A minibinder against a Ner DNA-binding domain

The binder covers one face of a helix in the Ner winged helix-turn-helix DNA-binding domain-containing protein of Methylobrevis pamukkalensis, a surface of aromatic and aliphatic side chains bordered by charged ones. All structures and outcomes here are computed from models of the interface, not measured.

Target sequence: MVDMQTKTLTPQIPEKPAERRAWIKFQLELRGTTFTGLAAELGVTLQAVSNTAFGRPNNRVEARLAQEIGVPQAALFSEHFDSNGQRIRALSARRRHVTPSTPTHNVEFPEAC

Starting binder, 64 residues: SNANPSPAERERLMLRAVRHLSRAIKRGFSLDEIRRIIDRIVRRHPALRPFLAPLLQAAEPHFQ

This is the structural model for those sequences.
Amino acid sequence: MVDMQTKTLTPQIPEKPAERRAWIKFQLELRGTTFTGLAAELGVTLQAVSNTAFGRPNNRVEARLAQEIGVPQAALFSEHFDSNGQRIRALSARRRHVTPSTPTHNVEFPEAC
Amino acid sequence: SNANPSPAERERLMLRAVRHLSRAIKRGFSLDEIRRIIDRIVRRHPALRPFLAPLLQAAEPHFQ
């Protein structure tokens, strides 16, 4: 038996990154839009939208995806928010500003997650 | 392939299911017909069951 509705009061959004990205794609297709279309509207690359749908932190793109689908951003990307519903800002602060003297100092984060 | 596809193959199968179901819904398939399609996909690819249930839920407003 499929137990879609027993866990939470929120929509049944997949938690695994690849499943969630495919689910987001489905929602957009039903509404007549695409990752490419949203990327153009936001002025970002297609890869930025696709990676954000996979779970890479990006507040602007996340908010737009959630808006297009009609769900709360914190429900769509729950791993980016704490138990109080506040965005975890440290996700973007992983860049190398801490100790520039190490062999890997000043390395920008190539990808989140 | 087998019952436990690689993560990459699983994602390809999920996207294929997304396209197939989107087309069926837009062509006017009933909710019962969509459920039958999903049942067939799950029988062939049991690993997709956790994904396909939320996909069906997301589709239901389009049948209202």

In the binder's first helix, R10 and E11 form salt bridges with target E19 and R21, while binder M14, L15, V18 and I25 line the target helix from A18 to L30. The binder's third helix adds F51, L55, A58, A59 and H62. This design is the initial reference, and each step modifies the reference, which is replaced only when a variant improves on it.

Step 1 combines R10H and I25L, and the result is expected to be a much weaker binder. Histidine offers target E19 a hydrogen bond in place of the salt bridge, while leucine still meets target F26 and L30. The binder shifts, its F51 leaving target W23 and its A59 leaving target F26. Either substitution could be responsible.

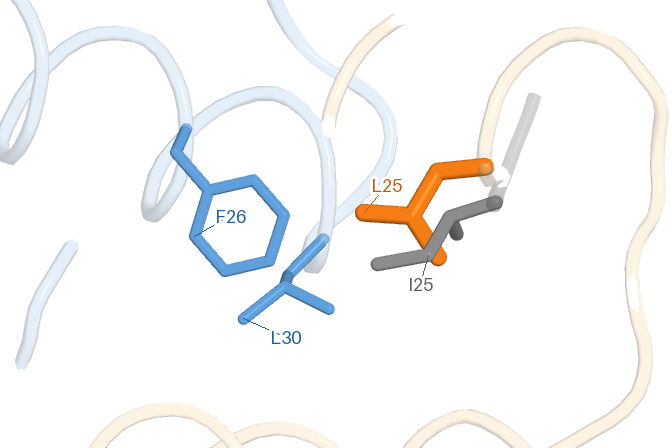
I25L beside target F26 and L30, with the old side chain gray, the new one orange and target residues blue. Each close-up shows one of several predicted models, with close polar atoms joined by dashes; the text follows the consensus of the predictions, so the two can differ.

In step 2, A59I gives a much weaker predicted binder. The alanine lies against target F26, and with isoleucine the binder cannot be placed reliably. There may be too little room for a branched side chain.

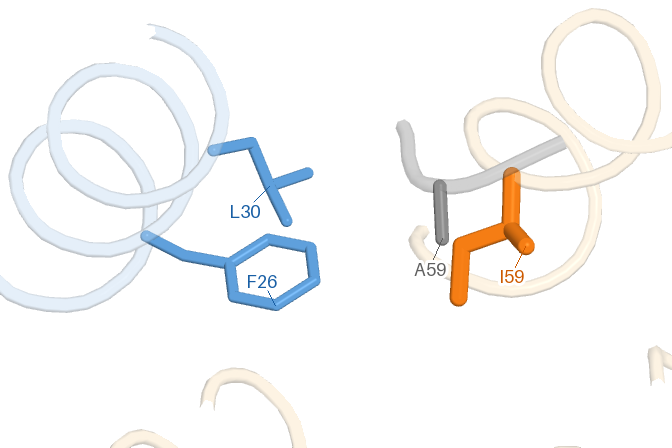
A59I overlaid on the earlier pose, with target F26 and L30.

Step 3, L21F in the first helix, is also expected to weaken binding greatly. Leucine only grazes target F26, yet the variant has no dependable binding mode. So light a contact does not explain the loss.

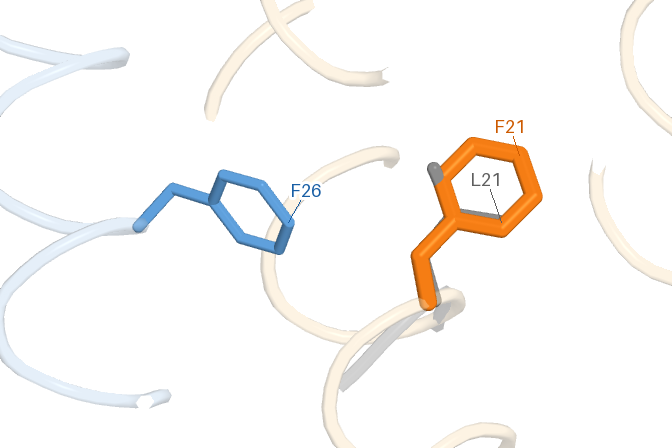
L21F next to target F26.

With V18I, step 4 yields a weaker predicted binder. Valine rests on target A22 and F26; isoleucine keeps both and reaches target W23, but the binder moves. The added contact may come at the expense of the overall fit.

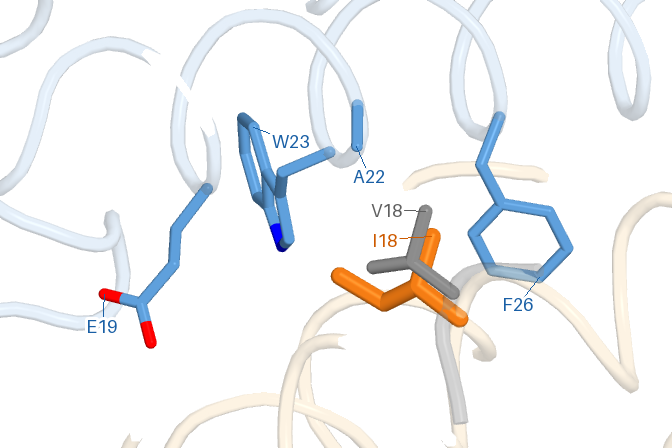
V18I among target E19, A22, W23 and F26.

Step 5 tries L21N, and much weaker binding is expected. The light touch on target F26 again gives way to an uncertain placement. Since aromatic and polar replacements both fare badly, leucine may support the binder's own helical packing.

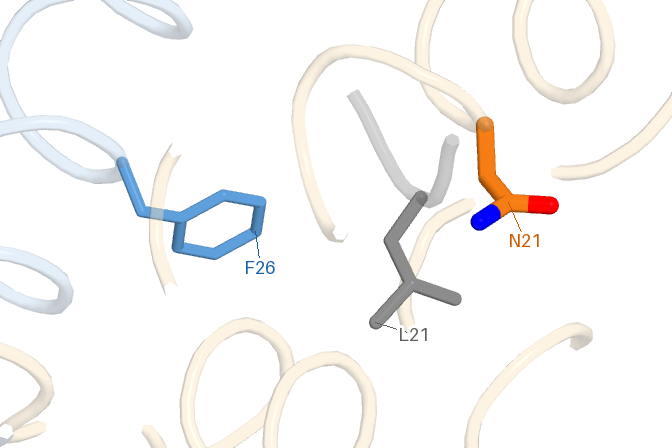
L21N overlaid on the earlier pose, with target F26.

K26Q, in step 6, is expected to make a much weaker binder. The first-helix lysine donates a hydrogen bond to the backbone of target E29. Glutamine still bonds to that residue, but the binder shifts, bringing its F51 onto target P14 and its A59 off target F26. Losing a positive charge near the glutamate may contribute.

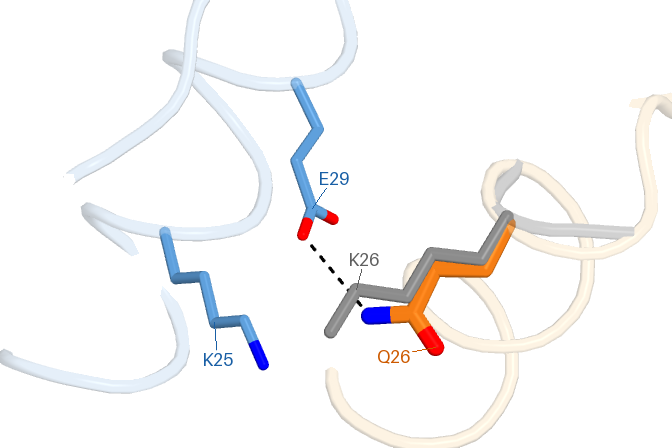
K26Q with target K25 and E29.

Step 7 introduces E11I, and predicted binding is much weaker. Glutamate sits against target A18 and pairs with target R21. Isoleucine cannot form that salt bridge, which may be why no reliable pose emerges.

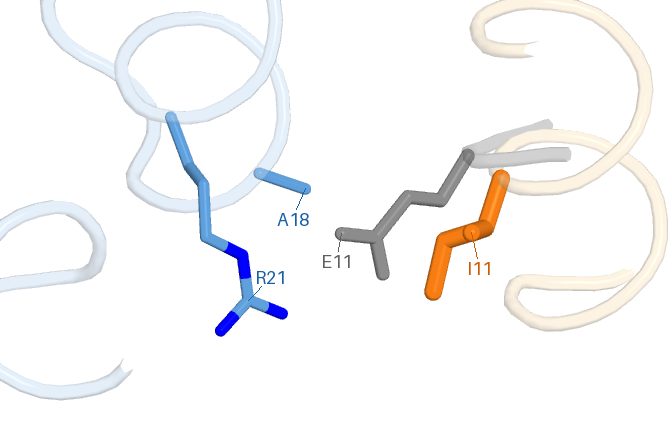
E11I overlaid on the earlier pose, with target A18 and R21.

Step 8 pairs E11P with A53H for a weaker expected binder. The complex adopts a different arrangement, with proline against target K16 and the position's contacts to target A18 and R21 gone. Binder position 53, in the third helix, has no lasting contact before or after. The lost salt bridge is a plausible cause, though not an isolated one.

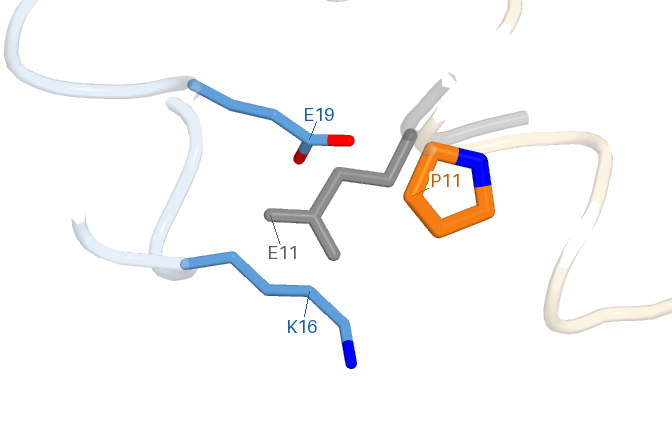
E11P with target K16 and E19.

In step 9, V18A and A58T together are predicted to bind much more weakly. Binder position 18 keeps target F26 but trades target A22 for E29, and threonine loses the contact that binder A58 makes with that phenylalanine. Binder E11 switches from target R21 to K25, suggesting a slide of about one helical turn.

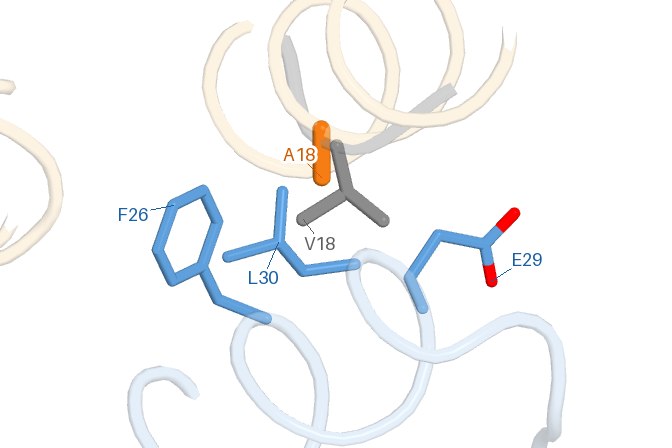
V18A with target F26, E29 and L30.

Step 10, E11R, is expected to produce a much weaker binder. A positive charge replaces the partner of target R21, and the binder's position becomes uncertain. Repulsion may contribute, but what all the substitutions here share is removal of the carboxylate.

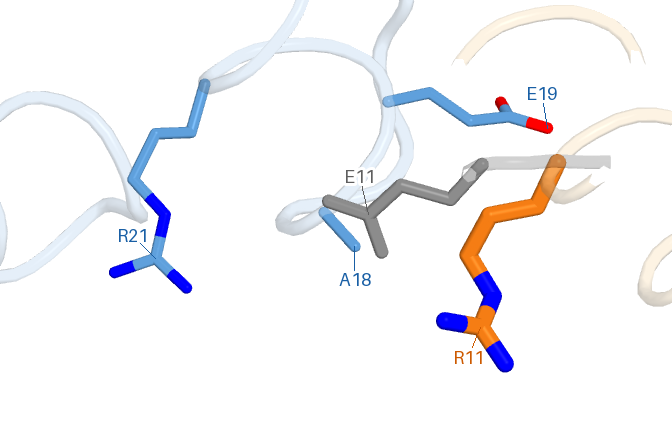
E11R near target A18, E19 and R21.

Step 11 makes P61I, and the variant is expected to be a much stronger binder. The third-helix proline has no lasting target contact, whereas isoleucine brushes L9 in a target loop. The pose adjusts, so that binder Q57 meets target P11 and binder F51 leaves target W23. The isoleucine's contact seems too slight to explain the gain alone; replacing proline also restores a backbone amide hydrogen and may regularize the helix. This variant becomes the reference.

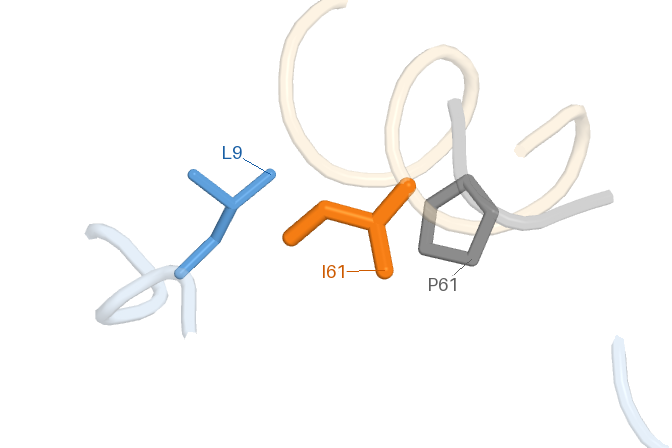
P61I beside target L9.

Against this reference, L15F with A58L in step 12 gives a much weaker predicted binder. Phenylalanine retains target A22 and adds R21, while the new leucine extends beyond target F26 to P11, W23 and Q27. However, binder P54 loses target P14, and binder Q57 loses its contact with target P11 and its hydrogen bond to the Q12 backbone. The extra bulk may pry the third helix from the loop.

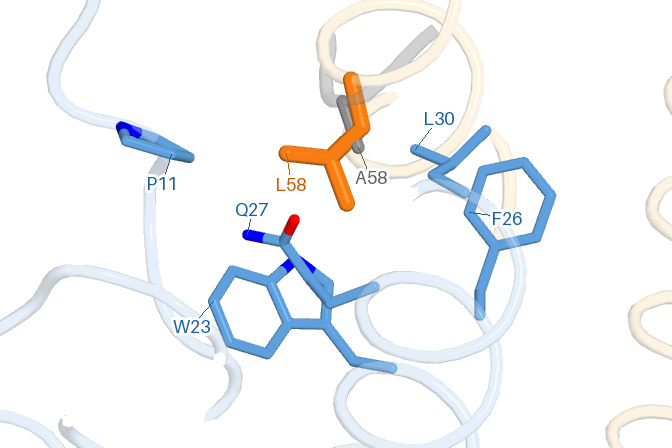
A58L among target P11, W23, F26, Q27 and L30.

Step 13 tests A53F, and a weaker binder is expected. Unlike alanine, phenylalanine reaches target Q12, and binder P54 and I61 gain contacts with target W23 and P11. Meanwhile binder V18 leaves target K25, and binder K26 loses the salt bridge it makes with target E29 in the reference. The third helix seems to gain at the first's expense.

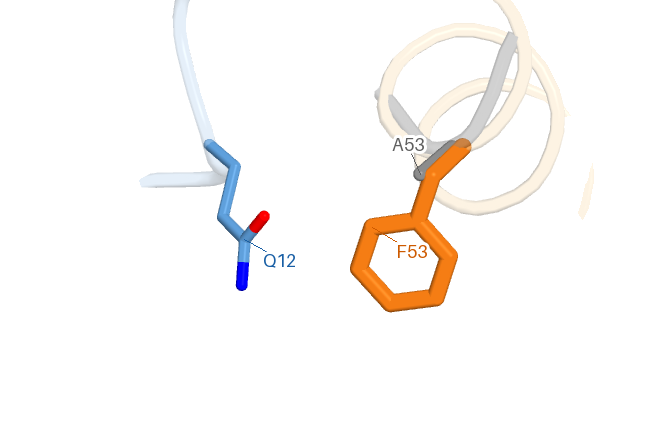
A53F beside target Q12.

Much weaker binding is predicted for step 14, which joins L21W and I25Y. In the reference both binder positions lie against target F26, and the isoleucine also meets target L30. With the large rings no trustworthy pose is found, perhaps because they overfill this patch.

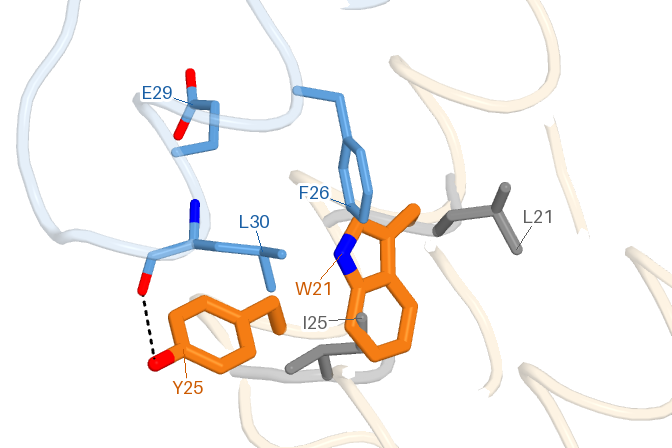
L21W and I25Y with target F26, E29 and L30.

Step 15 combines K26N and A58G into a much weaker expected binder. The salt bridge to target E29 dwindles to a glancing contact, glycine lacks the methyl group that meets target F26, and the binder sits differently. Both new residues also favor helices less, so the cause cannot be assigned to one.

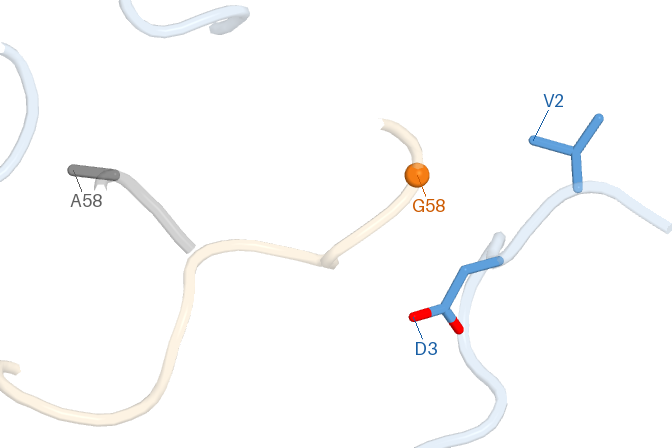
A58G with the old binder overlaid on the new pose, showing target V2 and D3.

V18F and L55V, in step 16, are expected to weaken binding greatly. Phenylalanine keeps target A22 and F26 but exchanges target K25 for W23, which the shortened binder residue 55 no longer reaches. The binder shifts and gains contacts with target E29 and R31, but its E11 loses target R21 and its L15 loses target A22. Bulk on one helix apparently cannot replace bulk on the other.

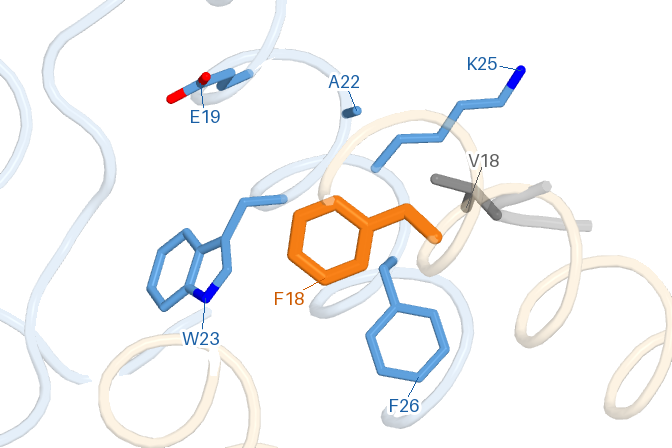
V18F among target E19, A22, W23, K25 and F26.

Step 17 brings P50D and Q57N, and the result is expected to be a stronger binder. Binder position 50 has no persistent target contact in either form. Asparagine, like glutamine, bonds to the backbone of target T10 and Q12 and rests against P11 and Q12. Binder I61 now meets target T10 and P11, and binder S22 meets target F26. The shorter amide may draw the loop closer, though the substitutions are not tested separately. Both are kept.

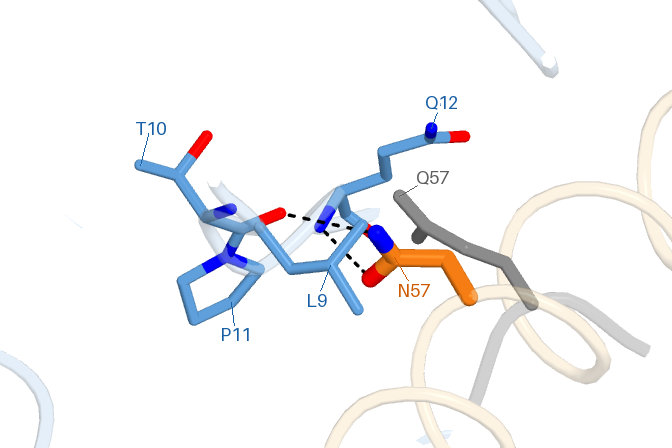
Q57N beside target L9, T10, P11 and Q12.

The best design carries P50D, Q57N and P61I, has a confidently modelled interface, and is expected to be a much stronger binder than the starting design.

Final sequence: SNANPSPAERERLMLRAVRHLSRAIKRGFSLDEIRRIIDRIVRRHPALRDFLAPLLNAAEIHFQ

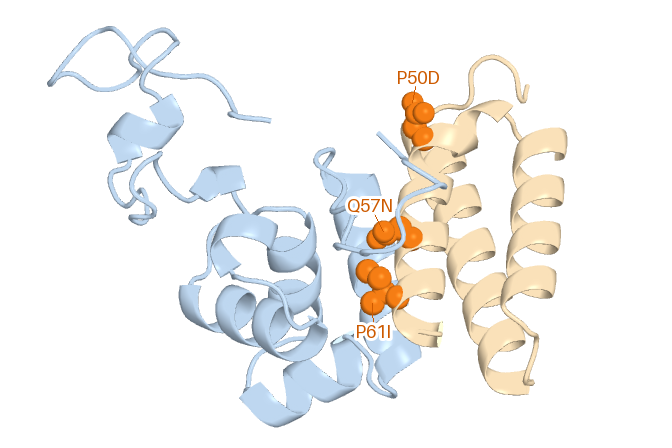
The final complex, with the target pale blue, the binder pale orange and side chains that differ from the start as orange spheres.

The predictions favor a closely fitted nonpolar surface over target A22, W23, F26 and L30. The binder supplies it with aliphatic L15, V18, L21, I25 and L55, aromatic F51, and small alanines at 58 and 59. At the edges, they favor complementary charge, most clearly binder E11 opposite target R21 and, less certainly, binder R10 and K26 near target E19 and E29. Along the target loop from L9 to Q12, they favor isoleucine over proline at binder position 61 and a backbone-bonding amide at 57, best as asparagine accompanied by D50. They disfavor removing the edge charges or resizing the central side chains, even when a larger residue touches more of the target.